# Side-chain swaps in a nanobody against a bacterial carrier domain

The starting design is a nanobody modelled against a bacterial carrier domain-containing protein, possibly one domain of a longer chain. All structures and binding effects described here are computational predictions, not measurements.

Target: MIFEKLLTVFREVFLDEDLQIDGSTTAQDIPGWDSFVHVTLMVKVEETFGVQFDDDEIGGLADVGELQQLIAGKLG

Starting design: QVQLQESGGGLVQAGGSLRLSCAASGRTIDDYTVAWFRQTPGKEREFVAAINLSDGRTLYADSVKGRLTISRGNAKNTVSLQMNVLKPDDTAVYYCAADSPRSGRYFEYWGQGTQVTVSS

Here is the predicted structure of the unmutated complex.
């Protein structure tokens, strides 16, 4: 559920319908994941899941797995 | 190592306009992402707009789309936020933030904020 929607968001943001990710995926693993793309990704995730992140939550993410856990926590 | 300073805030009537500026010192920010956030008392800081200074791409929150424009400023090392058709709901402290393309921390640098107050 969360992961499937999250994968869709990643594919849209990176313009790559074949992109594969898992919980250990980091910004270094995906070409083009710069700070602007990161902001785009976080905004798109907020819209998709109806949640809101603060700057500390955004800045502490090590990988997609932490993002997934953060989303789950926000959804309650 | 980068210092950001916002300016241009103030009191304006609903429907009016303001132009905010974010000036950076310490380093050139030619390839940084610069964003504006805003915060009202009792709420979390929310994203407003961002610009990638290396290629000019922009992103806007849905709540401001079509009314606000982020752009590279006229002065060196500045970013502007043109705010049109302002509503009382736009009342907030506006912060600029910047992030290098190679930072492991997103929005490492923040300004002190400038107050925008929109009266009905």
């Amino acid at each position: 559920m969360i992961f499937e929607k999250l994968l869709t968001v990643f594919r849209e943001v990176f313009l790559d319908e074949d992109l594969q990710i898992d919980g250990s995926t980091t910004a270094q693993d995906i070409p083009g994941w710069d700070s602007f793309v990161h902001v785009t990704l976080m905004v798109k995730v907020e819209e998709t899941f109806g949640v809101q992140f603060d700057d500390d939550e955004i800045g502490g993410l090590a990988d997609v797995g932490e993002l997934q856990q953060l989303i789950a926590g926000k959804l309650g | 190592q980068v210092q950001l300073q916002e300016s241009g805030g103030g009191l304006v009537q609903a429907g009016g306009s303001l132009r905010l500026s974010c000036a950076a010192s310490g380093r050139t920010i030619d390839d940084y992402t610069v964003a504006w956030f805003r915060q009202t008392p009792g709420k979390e800081r929310e994203f407003v707009a961002a610009i990638n200074l290396s290629d000019g791409r922009t992103l806007y929150a849905d709540s401001v789309k079509g009314r606000l424009t982020i752009s590279r400023g006229n002065a060196k090392n500045t970013v502007s936020l043109q705010m049109n058709v302002l509503k009382p709901d736009d009342t907030a402290v506006y912060y600029c933030a910047a992030d290098s393309p190679r930072s492991g921390r997103y929005f490492e640098y923040w300004g002190q904020g400038t107050q925008v107050t929109v009266s009905s």

Numbering runs sequentially along each chain, without an antibody scheme. The binder's T33 (CDR1) and N52, R57 and L59 (CDR2) gather around target F36, while its framework F47 covers target V39 and V43. From CDR3, D99, Y106 and F107 meet target S35, I58 and V39, respectively. Salt bridges join binder R57 to target D34 and binder R45 to target D55.

Each mutant is made from and compared with the working design, the best so far. Swaps always refer to binder residues.

## 1. T33Y, T58F, Y106S

T33 hydrogen-bonds to target S35 and the F36 backbone, T58 in CDR2 grazes F36, and Y106 rests on target I58. The mutant scores far below the starting design. It cannot be placed reliably on the target, so no individual swap can be blamed.

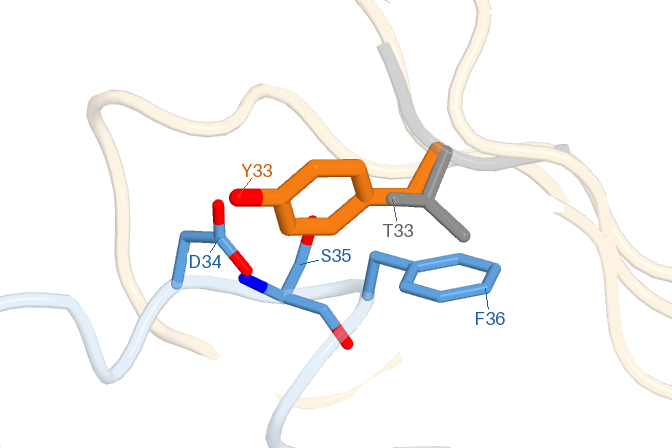
T33Y, overlaid on the earlier pose, beside target D34, S35 and F36, with the old side chain gray, the new one orange and target residues blue. The close-ups each come from a single predicted structure, whose polar contacts are dashed; the discussion ignores those that don't recur across predictions.

## 2. P101R

P101 in CDR3 only brushes target D34 and S35. Predicted affinity is essentially unchanged. The arginine finds no lasting partner despite the nearby aspartate, which may be why its charge adds nothing.

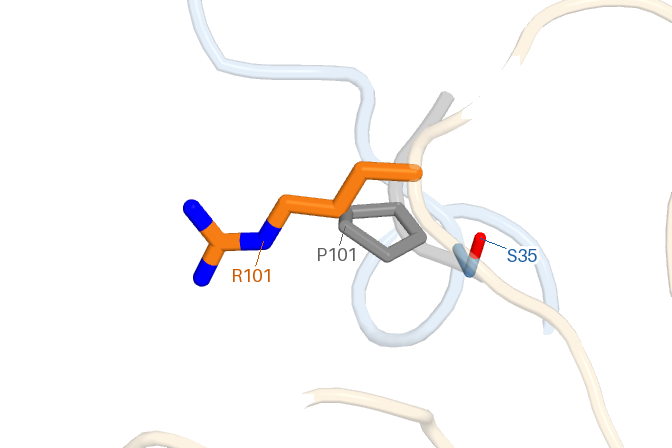
P101R near target S35.

## 3. R57L

R57 pairs with target D34 and lies against F36. The swap is computed to be neutral. Leucine keeps the F36 contact and binder A50 gains one, suggesting that nonpolar packing can make up for the salt bridge.

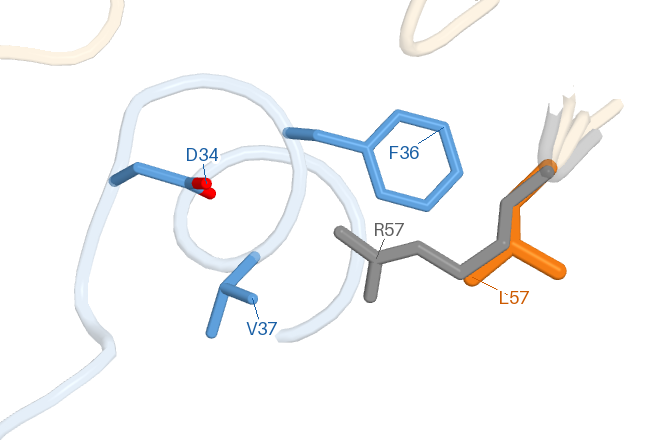
R57L with target D34, F36 and V37.

## 4. S100D, P101I, G104D

These CDR3 residues sit at the rim: S100 skims target S35, P101 skims D34 and S35, and G104 skims G59. The mutant scores level with the starting design, which stays in place. I101 packs against target D34 and F36 and makes a backbone hydrogen bond with S35, while both aspartates remain peripheral. The added contacts bring no net gain.

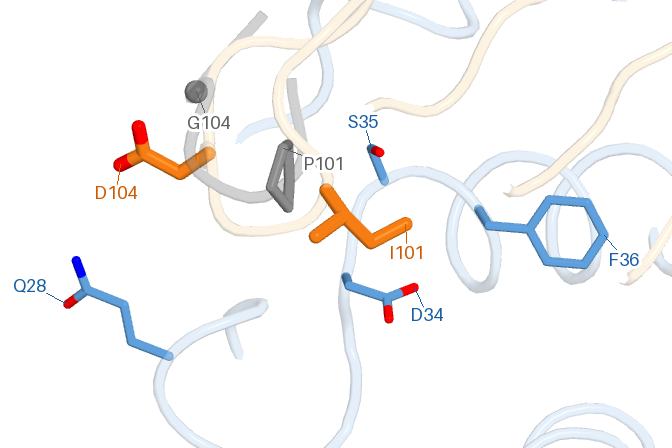
P101I and G104D with target Q28, D34, S35 and F36.

## 5. D99F

D99 lies against target S35. The mutant is expected to be a much stronger binder and becomes the working design. F99 reaches target V39 and I58, and the pose shifts so that binder R105 engages target E66 and the G60 backbone. Taking a charge away from this hydrophobic patch plausibly helps, though the shift may also contribute.

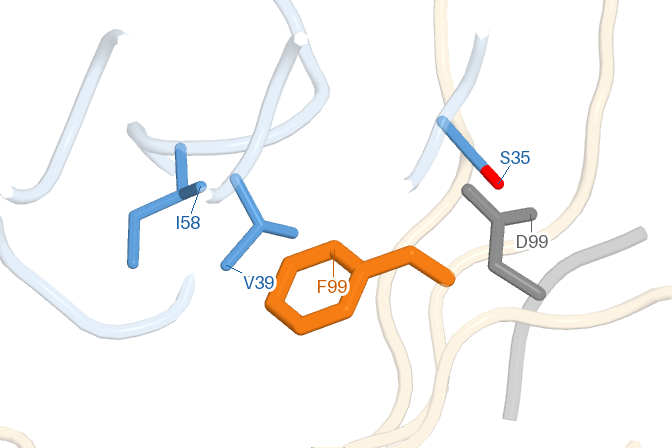
D99F with target S35, V39 and I58.

## 6. T33I, A50S

T33 hydrogen-bonds to target S35 and the F36 backbone, and A50 in CDR2 lightly touches F36 and V39. Together the swaps are computed to be unfavorable. Isoleucine keeps the packing but has no hydroxyl for those bonds, and serine adds no contact. The pose also moves, pulling binder F99 off target I58, so the cause is uncertain.

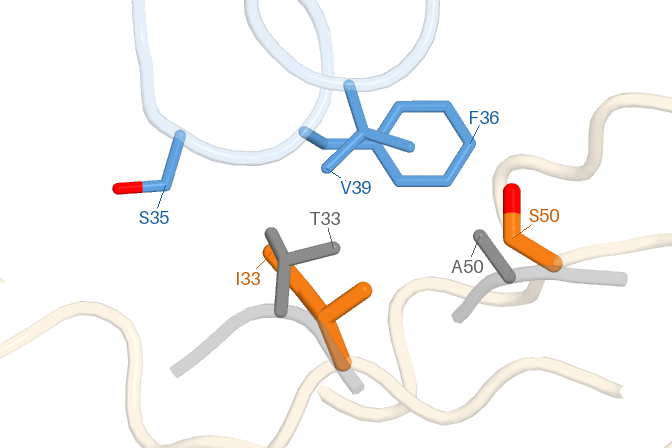
T33I and A50S with target S35, F36 and V39.

## 7. R102E

R102 in CDR3 has no persistent target contact. Predicted affinity is lower after the swap. Glutamate is equally unattached, but binder R105 loses its links to target G60 and E66, pointing to an indirect effect on the loop.

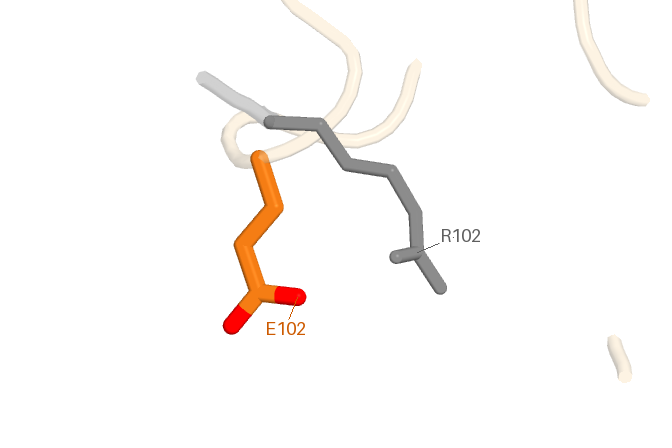
R102E, with the old binder overlaid on the new pose and no target residue close enough to draw.

## 8. Y106K

In the working design, Y106 lies against target D34, S35, H38 and G59 and hydrogen-bonds to the W33 and G59 backbones. The mutant is far less likely to bind, by the model. Lysine merely grazes target D55, and binder T33 loses its hydrogen bonds as the pose changes. A flexible, charged chain probably cannot replace the ring's broad surface.

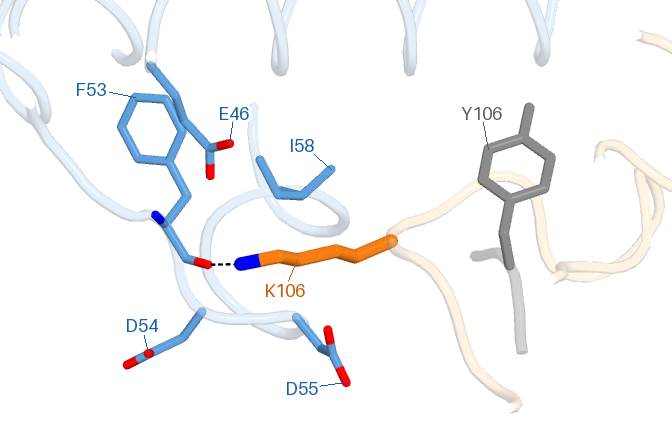
Y106K near target E46, F53, D54, D55 and I58, with the old binder overlaid on the new pose.

## 9. Y106F, F107W

Y106 holds the contacts just described, while F107 has had no stable partner since mutant 5. This pair scores above the working design and is carried forward. F106 settles against target S35, H38, V39, I58 and G59, and W107 reaches V39 and D55. In the shifted pose, binder D62 forms a salt bridge with target K44. Better aromatic coverage of V39 is a plausible reason, though neither swap is tested alone.

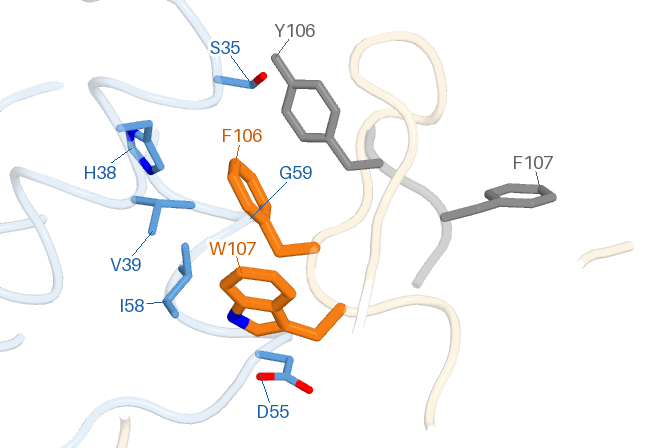
Y106F and F107W with target S35, H38, V39, D55, I58 and G59, the old binder overlaid on the new pose.

## 10. I51T, R102E, F106Y

I51 in CDR2 brushes target F36, R102 has no steady partner, and F106 covers the patch around target V39 and I58. Predicted affinity is much lower. Y106 moves among target M42, E46, F53, D55 and I58 and hydrogen-bonds to E46 and the V43 backbone, while binder D62 loses target K44. The tyrosine's extensive contacts give no hint of the drop, so the cost may lie elsewhere.

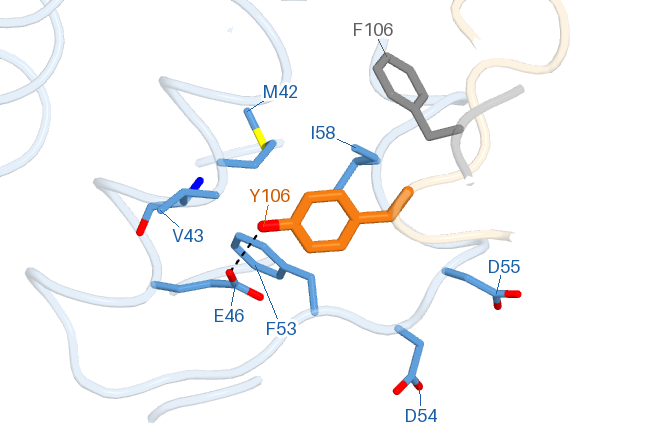
F106Y with target M42, V43, E46, F53, D54, D55 and I58.

## 11. N52S, T58S

N52 rests on target F36, and T58 only skirts it. The model expects a far weaker binder. Both serines keep similar contacts, but the pose shifts, separating binder L59 from target V39 and binder D62 from target K44. The local contacts do not explain so large a loss.

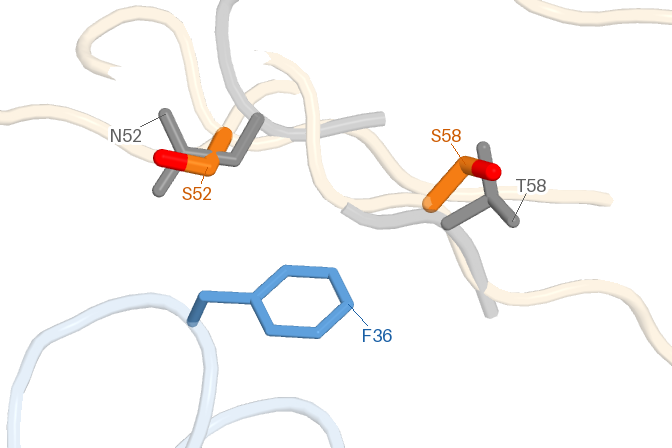
N52S and T58S beside target F36.

## 12. P101V, F106H

P101 skims target S35, and F106 spans target S35, H38, V39, I58 and G59. The combination is computed to be strongly unfavorable. V101 gains contacts with target D34 and S35, but H106 only grazes D56 and G59 in an altered pose. The smaller, more polar ring may suit the hydrophobic patch poorly.

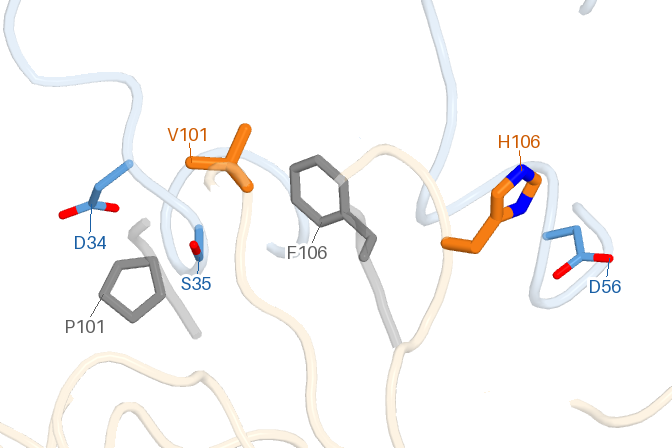
F106H and P101V with target D34, S35 and D56, the old binder overlaid on the new pose.

## 13. I51T

I51 makes only glancing contact with target F36. The mutant scores below the working design. Threonine touches F36 just as lightly, yet the pose moves and binder L59 leaves target V39 and V43. Isoleucine may support CDR2 from within, and its loss could explain part of the decline in mutant 10.

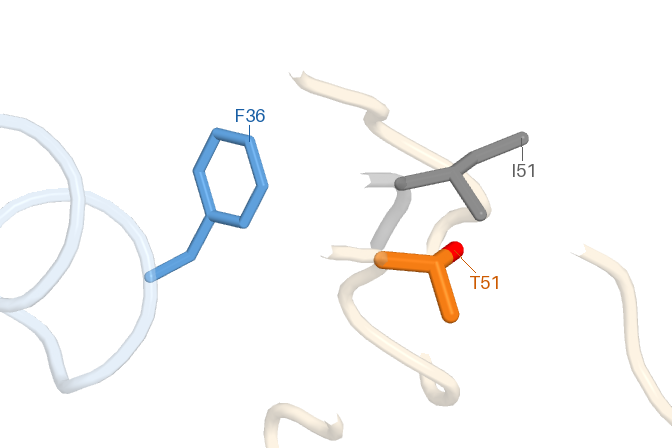
I51T beside target F36.

## 14. N52G, F99P, F106Y

N52 lies on target F36, F99 on S35 and V39, and F106 on the patch around V39 and I58. By the model, binding becomes much less likely. G52 scarcely reaches F36, P99 has no stable contact, and Y106 meets target H38, V39 and I58 without hydrogen bonds. Glycine and proline could also disturb their loops, but the effects cannot be separated.

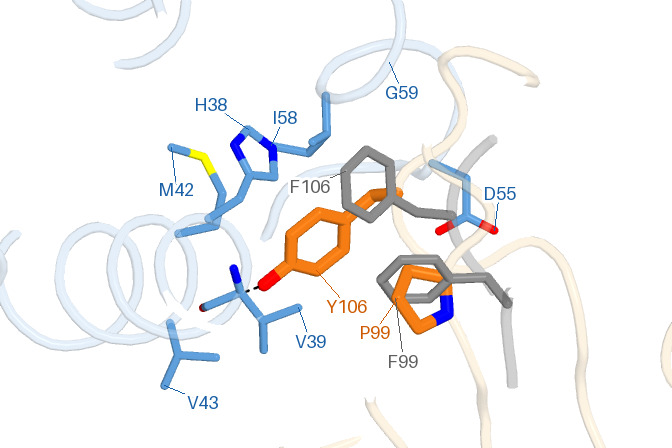
F106Y and F99P with target H38, V39, M42, V43, D55, I58 and G59.

## 15. F99A, R102E, F106Y

F99 contacts target S35 and V39, R102 has no lasting partner, and F106 covers target S35, H38, V39, I58 and G59. Predicted affinity is higher, and this mutant becomes the working design. A99 only brushes V39, and E102 stays unattached. The pose shifts, seating Y106 among target V39, M42, V43, F53 and I58, with hydrogen bonds to E46 and the V43 and D55 backbones. Binder R45 gains a salt bridge to target E46.

Mutant 10 has a similar tyrosine fit but scores poorly, carrying T51 and F99 instead of I51 and A99. Alanine may leave room for a better overall pose while keeping position 99 uncharged, but the gain belongs to the combination.

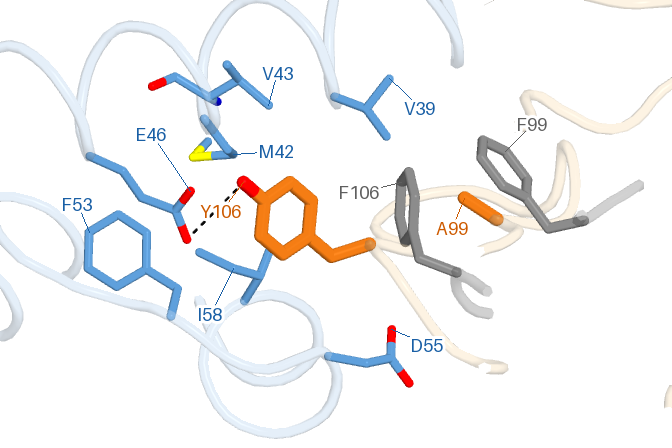
F106Y and F99A with target V39, M42, V43, E46, F53, D55 and I58.

## 16. R57N, G104R, Y106F

R57 bridges to target D34 and touches F36, G104 skims target H38, I58 and G59, and Y106 fills its new pocket. The mutant scores far below the working design. N57 keeps only F36, R104 reaches target A27 and the W33 backbone, and F106 retains only G59 as the pose moves. Losing the tyrosine hydroxyl may release the ring from the pocket, although the bulk added at 104 could also displace the loop.

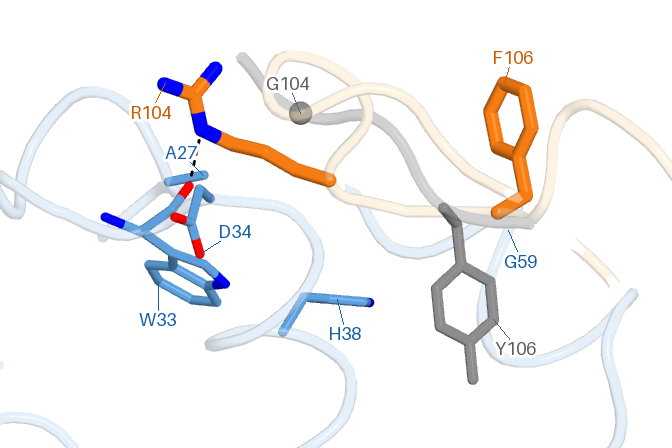
Y106F and G104R with target A27, W33, D34, H38 and G59, the old binder overlaid on the new pose.

## 17. L59R

L59 now rests on target T40. Predicted affinity hardly moves, and the swap is not kept. Arginine preserves the contact, probably through the nonpolar part of its side chain, and forms no salt bridge.

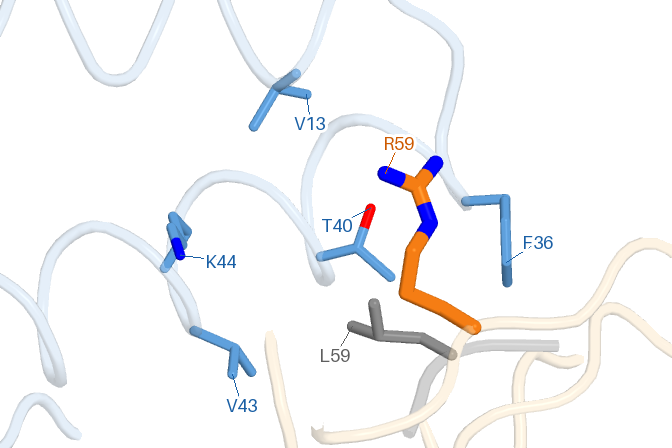
L59R with target V13, F36, T40, V43 and K44.

## 18. W107Y

W107 covers target V39 and V43. The mutant is expected to be a much weaker binder, and no reliable pose emerges. Tryptophan's larger ring system seems necessary over these valines, though without a pose that remains an inference.

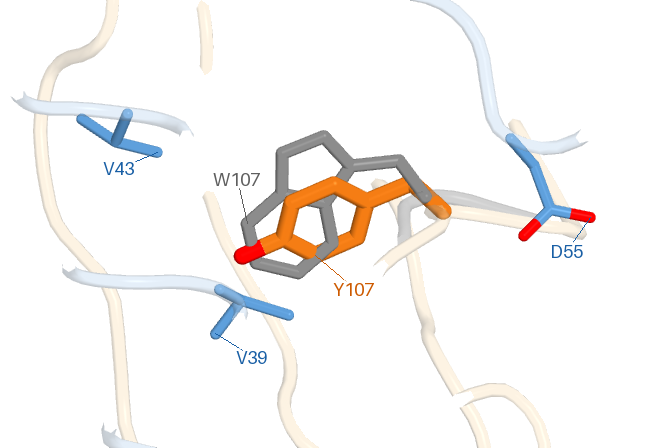
W107Y, overlaid on the earlier pose, with target V39, V43 and D55.

## The final design and what the target favors

Mutant 15 is the best overall, with a confidently modelled interface and predicted affinity far above the start. It differs from the start by D99A, R102E and F107W; position 106 has returned to tyrosine.

Final design: QVQLQESGGGLVQAGGSLRLSCAASGRTIDDYTVAWFRQTPGKEREFVAAINLSDGRTLYADSVKGRLTISRGNAKNTVSLQMNVLKPDDTAVYYCAAASPESGRYWEYWGQGTQVTVSS

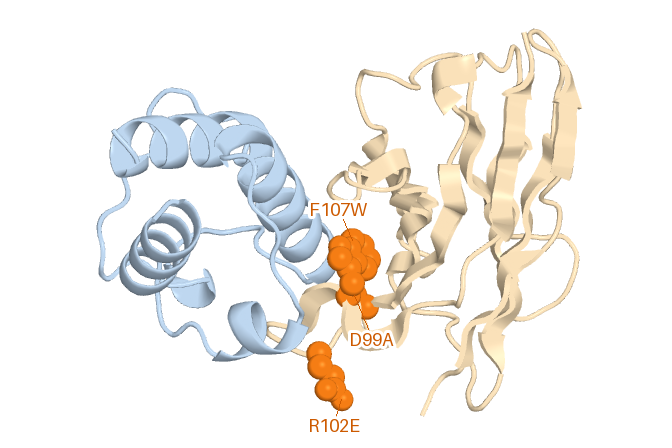
The final complex, with the target pale blue, the binder pale orange and side chains that differ from the start as orange spheres.

The predictions favor aromatic coverage of the target's hydrophobic helical face. Binder Y106 occupies the pocket lined by target V39, M42, V43, F53 and I58 and hydrogen-bonds to E46, while binder W107 covers V39 and V43. Position 99 does best uncharged, as phenylalanine in the earlier poses and alanine in the last. Around this core, binder T33, N52 and R57 enclose target F36, and binder R45 and R105 pair with target E46 and D55.

Binder positions 57, 59 and 101 tolerate the single swaps tried, without gain. The predictions argue against lysine at 106, tyrosine at 107 and threonine at 51, and less directly against serine or histidine at 106, smaller residues at 52 and proline at 99. E102 is computed to be unfavorable as a lone swap in an earlier design, so it is supported only within the final combination.